Refining a minibinder against DNA polymerase III subunit delta

The binder covers a largely nonpolar surface on DNA polymerase III subunit delta from Nautiliaceae, formed by helices and a short loop toward the C-terminal end of the sequence shown. The binder, 94 residues long, lays its second and third helices across this surface. All structures and binding effects here are computed, not measured, and may be mistaken.

Target sequence: MSKIIVTNDFEKLIEETKADEKIVVDEFKVEHVGMLKDVSYLTSKNKKTILIAAKKYNLISQNALLKILEEPPANTDFILVTTSKYALIDTIKSRLSIEYKKYENKQELDINLDKINNELILDLLKKDLDKEEIKLIIYNLINKKNLKNEELKVLSNAVKMLELNIEKKAVLAYIMLYFKGKE

Starting binder: NKRREKLFEEIERLLEDLKERVTDKKHIQKLEFGISYLRLLRAFVERHEKDKKFVRFHLRAFERYLEFLIKNIKSFKEELKDVLGKFRKIIEEF

Modelled complex:
Amino acid sequence: MSKIIVTNDFEKLIEETKADEKIVVDEFKVEHVGMLKDVSYLTSKNKKTILIAAKKYNLISQNALLKILEEPPANTDFILVTTSKYALIDTIKSRLSIEYKKYENKQELDINLDKINNELILDLLKKDLDKEEIKLIIYNLINKKNLKNEELKVLSNAVKMLELNIEKKAVLAYIMLYFKGKE
Amino acid sequence: NKRREKLFEEIERLLEDLKERVTDKKHIQKLEFGISYLRLLRAFVERHEKDKKFVRFHLRAFERYLEFLIKNIKSFKEELKDVLGKFRKIIEEF
Repeated sequence: MSKIIVTNDFEKLIEETKADEKIVVDEFKVEHVGMLKDVSYLTSKNKKTILIAAKKYNLISQNALLKILEEPPANTDFILVTTSKYALIDTIKSRLSIEYKKYENKQELDINLDKINNELILDLLKKDLDKEEIKLIIYNLINKKNLKNEELKVLSNAVKMLELNIEKKAVLAYIMLYFKGKE
Repeated sequence: NKRREKLFEEIERLLEDLKERVTDKKHIQKLEFGISYLRLLRAFVERHEKDKKFVRFHLRAFERYLEFLIKNIKSFKEELKDVLGKFRKIIEEF
């Protein structure tokens, strides 16, 4: 089944993923769609997996890729790898399941509640974190600290708000304001 | 600042009134979050009003949340636009 994988470690995910063909480029362009078509038609009877890994996908190539995804070659699955789900247009994202693969050695969002300052708050809000990354921050806060019941309710409600698709930057800003104000 | 305090109070009242009129559970939750966020923001602004750059940053974050509410609670779009207009007057002070 074709899917999208969003990862924080591009190189490691590519290495670990088994695929019959791998197209790895910095930016996925129309010429790479041609390569994809050629590779897709070379094999015949057995199930085949083609990995496409790029940090950027230009709009023209994404529209061409969408056509292949709508009518894929027989016995062919595609794995699209990127570092941000915003690299792909909504029409592709609506057709494929999205998986998140986070490798621990790549980046740790280490938030010390006793040392929250304006610079940390601004930095986290600028990173354009997705819903799952923000939930990870929240779970790490819960696990690292001996929190009062009120604080746990705030964090629990924040997770619930993310699951209800509340604006994610607002949820993150709210949490940061709450804990900064507790000096 | 009495004008700013009255604006915060009026915005909170309007959001509370809207919450009592809305029946969709998801919309109620969005309004409850907005009210809680506004209360924290008000306290933050009162304590840090001299740090205009940082205050403005957080005021603009809530402005985006109000715009999100307008897009998602269309039955009260005009009331929420009025709330947004009042909130923008607070932003103007910073």

Each mutant carries one swap in the binder and is compared with the incumbent, the best design so far.

Changing phenylalanine 57 to leucine is predicted to leave binding about the same. On the binder's third helix, Phe57 rests against the target's Leu122 and Leu125, and leucine reaches both. An aromatic ring seems unnecessary here, but the starting design remains the incumbent.

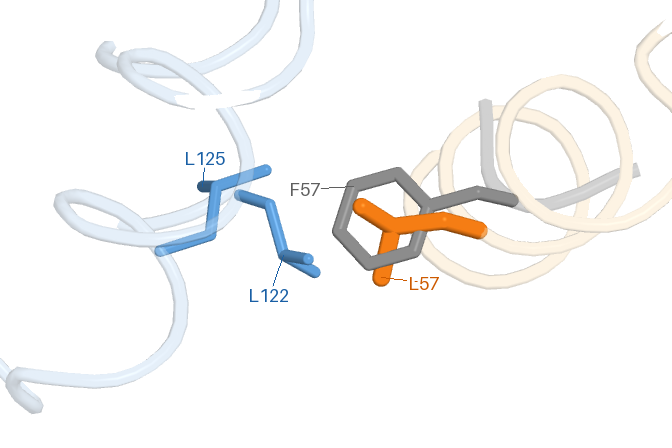
Phenylalanine 57 to leucine beside target Leu122 and Leu125, with the old side chain gray, the new one orange and target residues blue. Each close-up shows one of several predicted models, with close polar atoms joined by dashes; the text goes by what most predictions agree on, which may be fewer bonds.

The mutant with leucine 41 to glutamate is expected to be a much weaker binder. Leu41, on the second helix, only grazes the target's Leu177, and the mutant has no reliable docked structure. A charge may be costly in these nonpolar surroundings.

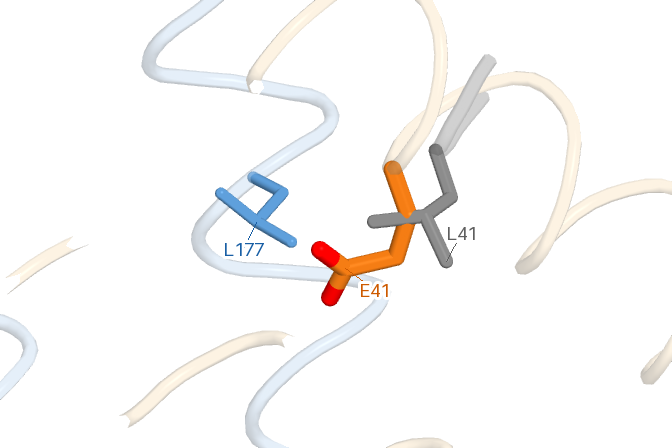
Leucine 41 to glutamate, near target Leu177.

Swapping tyrosine 65 to arginine is strongly disfavored by the calculation. From the third helix, Tyr65 lies against the target's Ile166, Glu167 and Ala170. Arginine could in principle pair with the glutamate, but the mutant cannot be placed with confidence, suggesting that the ring's packing matters more.

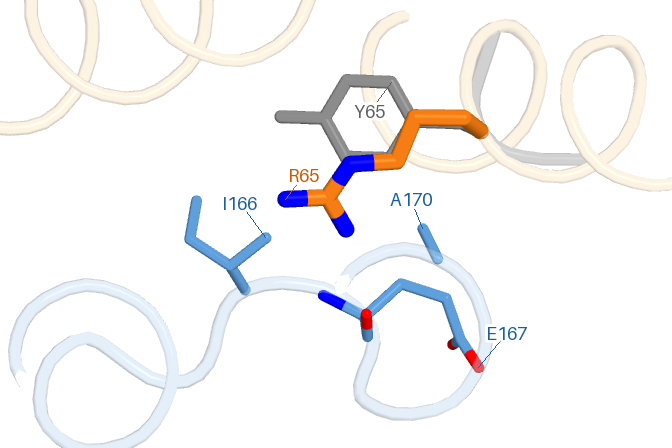
Tyrosine 65 to arginine, laid onto the earlier pose, with target Ile166, Glu167 and Ala170.

Replacing arginine 47 with lysine makes no real difference to predicted binding. Arg47, on the second helix, hydrogen bonds to the backbone of the target's Gly181, whereas lysine merely brushes Gly181 and Glu183. That bond appears dispensable, and the incumbent stays.

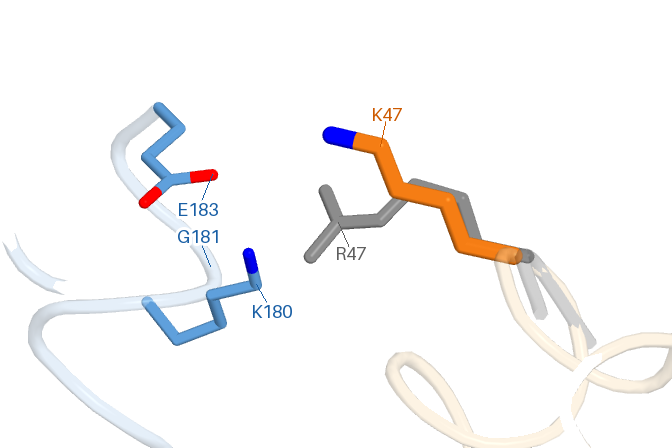
Arginine 47 to lysine, with target Lys180, Gly181 and Glu183.

Turning tyrosine 37 to phenylalanine is predicted to diminish binding. Tyr37, on the second helix, sits against the target's Ala170 and Tyr174. The swap removes only a hydroxyl, yet leaves the pose uncertain. The tyrosine shows no hydrogen bond to the target, so its contacts do not explain the loss.

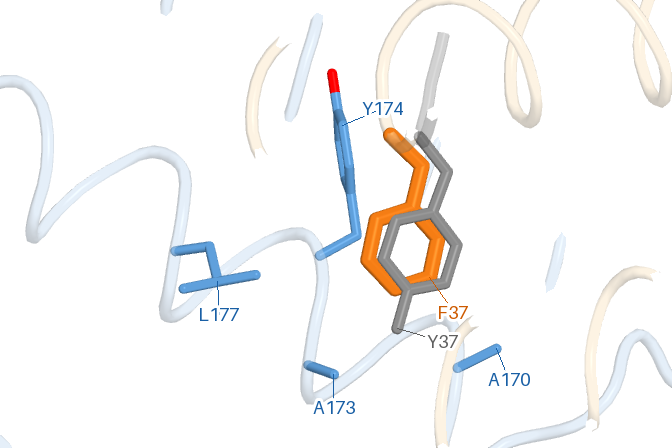
Tyrosine 37 to phenylalanine, with target Ala170, Ala173, Tyr174 and Leu177.

With phenylalanine 33 to glycine, the calculation shows no clear preference. Phe33, also on the second helix, touches the target's Met161, Ala170, Val171 and Tyr174, while glycine scarcely reaches Met161. Some other contacts go too, but the binder's Tyr37 gains a hydrogen bond to the backbone of target Ala170, and its His58 meets target Ala173. These gains may offset the missing ring. The swap is not kept.

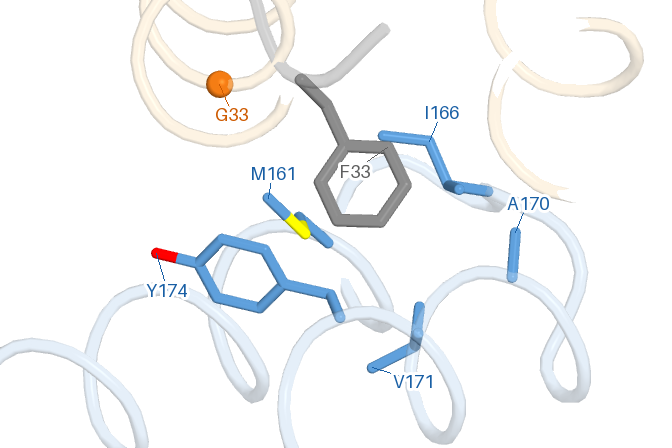
Phenylalanine 33 to glycine, with target Met161, Ile166, Ala170, Val171 and Tyr174.

Changing phenylalanine 33 to methionine is predicted to diminish binding sharply. No dependable pose emerges to replace the ring's fit around target Met161 and Tyr174. Since glycine is tolerated, lost bulk cannot be the whole reason; a differently shaped side chain may obstruct more than an absent one.

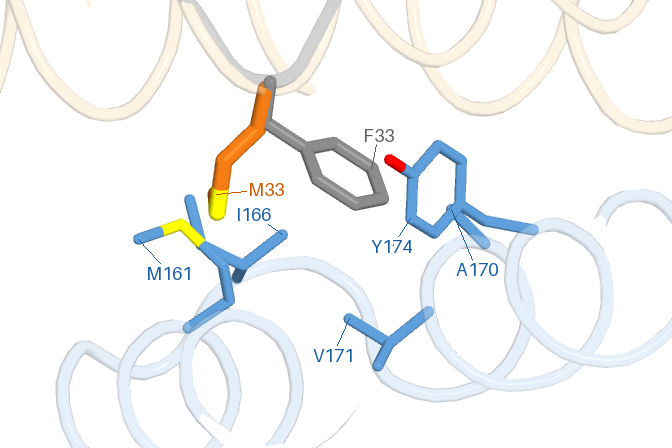
Phenylalanine 33 to methionine, laid onto the earlier pose, with target Met161, Ile166, Ala170, Val171 and Tyr174.

Swapping phenylalanine 57 to glutamine gives what is expected to be a weaker binder. Its placement on the target is uncertain. Taken with the tolerated leucine, this suggests that the target's Leu122 and Leu125 prefer a nonpolar partner to an amide.

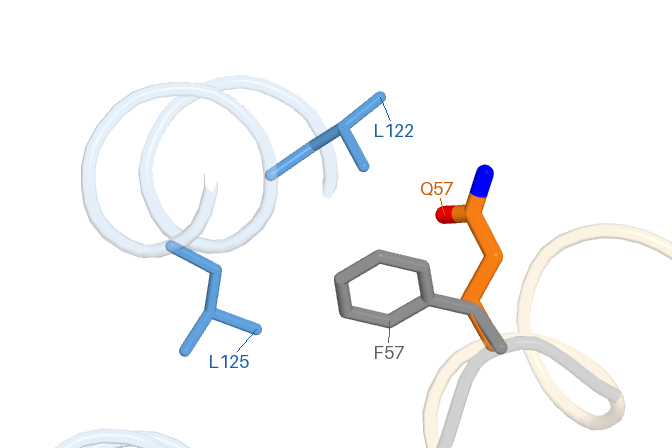
Phenylalanine 57 to glutamine, beside target Leu122 and Leu125.

Changing phenylalanine 44 to tyrosine is predicted to boost binding. On the second helix, Phe44 contacts the target's Leu177. Tyrosine keeps that contact, adds one with Lys180 and hydrogen bonds to Asn118. Elsewhere, binder His58 picks up target Ile121, while binder Ser36 stops packing against target Tyr174. The hydroxyl probably helps by finding a polar partner while the ring stays in place. This mutant becomes the incumbent.

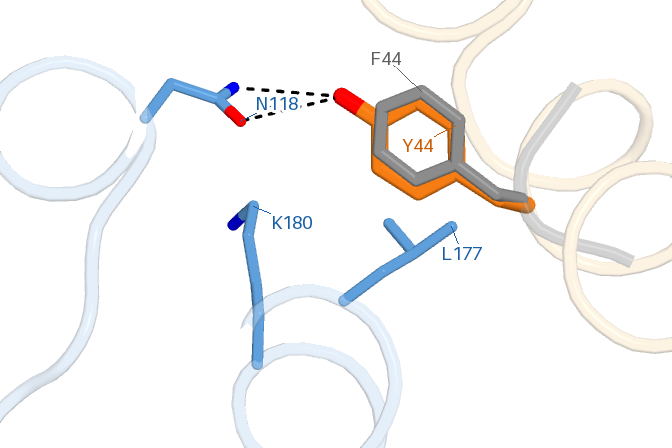
Phenylalanine 44 to tyrosine, with target Asn118, Leu177 and Lys180.

On this new background, tyrosine 37 to phenylalanine is heavily disfavored by the calculation. The ring still meets the target's Ala170 and Tyr174, but the binder's Phe33, Leu40 and His58 lose touch with target Ala170, Leu177 and Ile121, respectively. The hydroxyl may help seat the helix, though how is unclear.

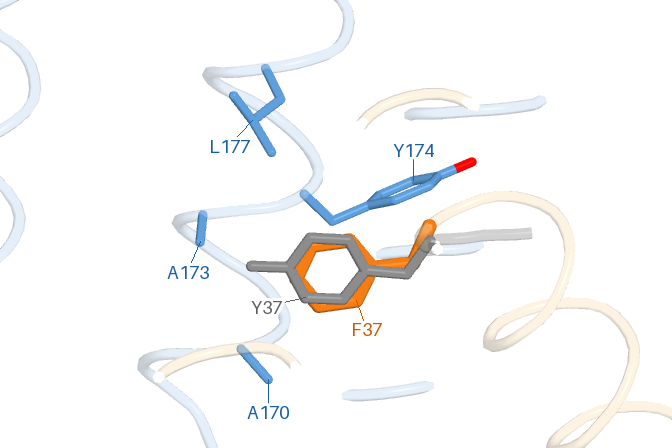
Tyrosine 37 to phenylalanine in the Tyr44 design, with target Ala170, Ala173, Tyr174 and Leu177.

The swap of tyrosine 37 to methionine is expected to yield a far weaker binder. Methionine keeps target Tyr174 but trades Ala170 for Leu177, and binder Phe33 slips from target Ala170 and Val171 toward Ile166. As with phenylalanine, nonpolar contact alone seems unable to stand in for tyrosine.

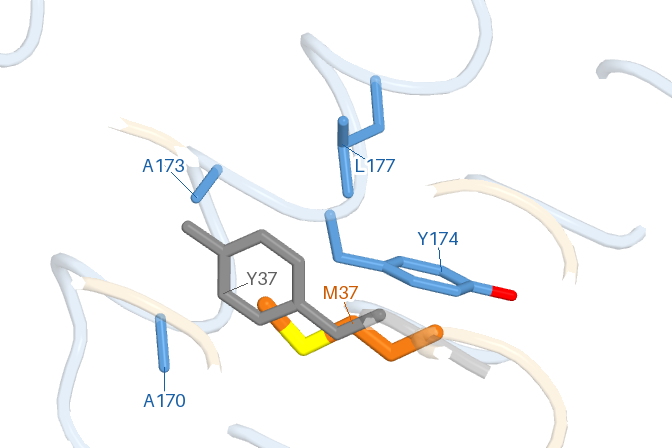
Tyrosine 37 to methionine, with target Ala170, Ala173, Tyr174 and Leu177.

Trimming alanine 61 to glycine is strongly favored by the calculation. Ala61, on the third helix, just grazes the target's Ala173, and glycine makes no lasting contact. The gains lie elsewhere: binder Phe33 reaches target Ile166, and binder Tyr37 reaches target Leu177. Binder Ser36 exchanges its hydrogen bond to target Tyr174 for packing, and binder His58 leaves target Ile121. Glycine usually destabilizes a helix, but removing the methyl may let this one settle more snugly. The new incumbent carries both Tyr44 and Gly61.

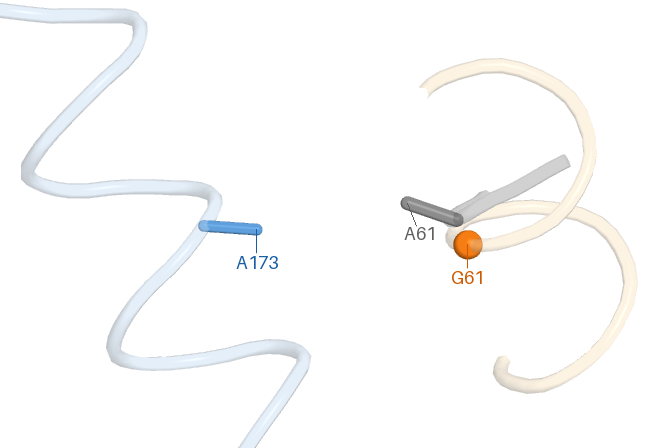
Alanine 61 to glycine, opposite target Ala173.

Exchanging phenylalanine 33 for leucine is predicted to diminish binding greatly. The incumbent's ring touches target Met161, Ile166, Ala170, Val171 and Tyr174. Leucine keeps only Met161 and turns to Asn157 and Lys160 as the binder shifts. Like methionine, it may take up room without matching the ring's flat shape.

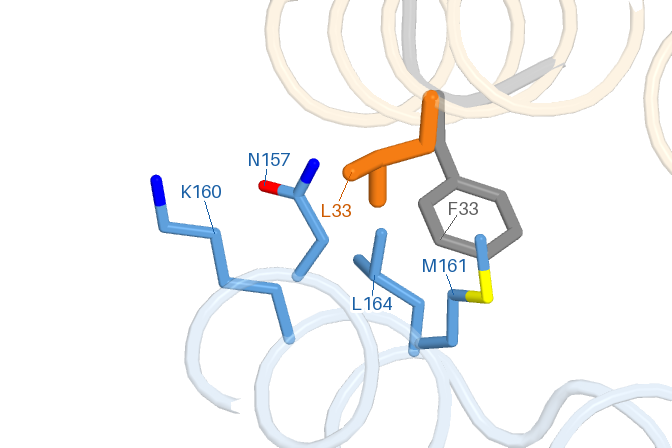
Phenylalanine 33 to leucine, with the old binder laid onto the new pose, near target Asn157, Lys160, Met161 and Leu164.

With Gly61 in place, tyrosine 37 to phenylalanine is expected to make a much weaker binder. Tyr37 now lies against the target's Ala170, Ala173 and Leu177, and without its hydroxyl no trustworthy pose is found. The preference for tyrosine holds across backgrounds, though the contacts leave it unexplained.

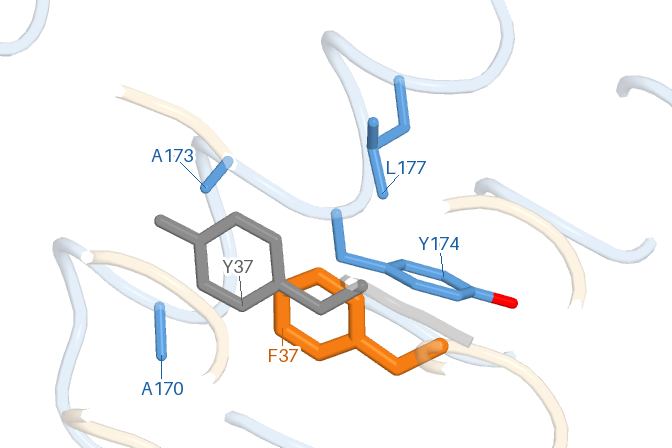
Tyrosine 37 to phenylalanine in the Gly61 design, with target Ala170, Ala173, Tyr174 and Leu177.

The calculation strongly disfavors arginine 64 to leucine. Arg64, on the third helix, has no persistent target contact. Leucine gains one with the target's Lys169, but the binder moves: its Lys30 loses target Ile166, and its Phe33 leaves Ile166 and Ala170 for Asn157 and Lys160. The new contact apparently comes at the expense of better ones.

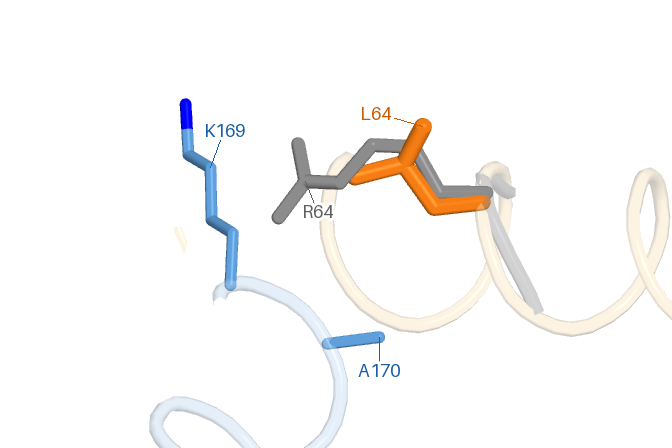
Arginine 64 to leucine, with the old binder laid onto the new pose, near target Lys169 and Ala170.

The best design overall combines phenylalanine 44 to tyrosine with alanine 61 to glycine. It has a confidently modelled interface and is expected to be a far stronger binder than the start.

Final binder: NKRREKLFEEIERLLEDLKERVTDKKHIQKLEFGISYLRLLRAYVERHEKDKKFVRFHLRGFERYLEFLIKNIKSFKEELKDVLGKFRKIIEEF

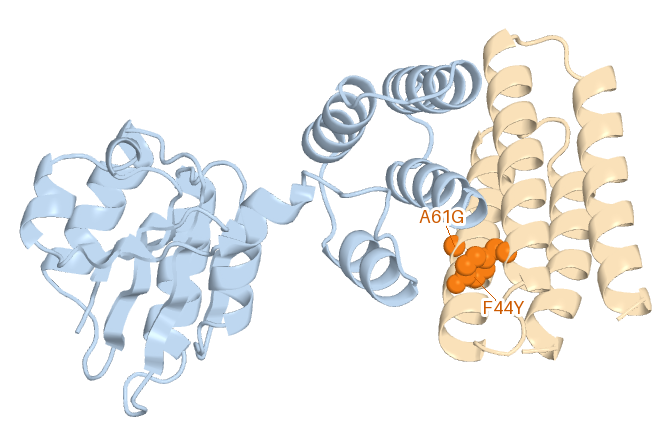
The final complex, with the target pale blue, the binder pale orange and the changed positions as orange spheres.

For this target, the predictions favor aromatic side chains over the surface running from its Met161 to Leu177. On the binder, they favor tyrosine at 37, tyrosine over arginine at 65, and a tyrosine at 44 that reaches target Asn118. Position 33 suits phenylalanine over methionine or leucine, although glycine is tolerated in the starting design. Position 57 needs a nonpolar group, phenylalanine or leucine, against target Leu122 and Leu125. Glycine is preferred to alanine at 61, opposite target Ala173, while 47 accepts arginine or lysine. The predictions argue against glutamate at 41, glutamine at 57 and leucine at 64, and against swaps that gain a contact while displacing the binder from target Ile166 and Ala170.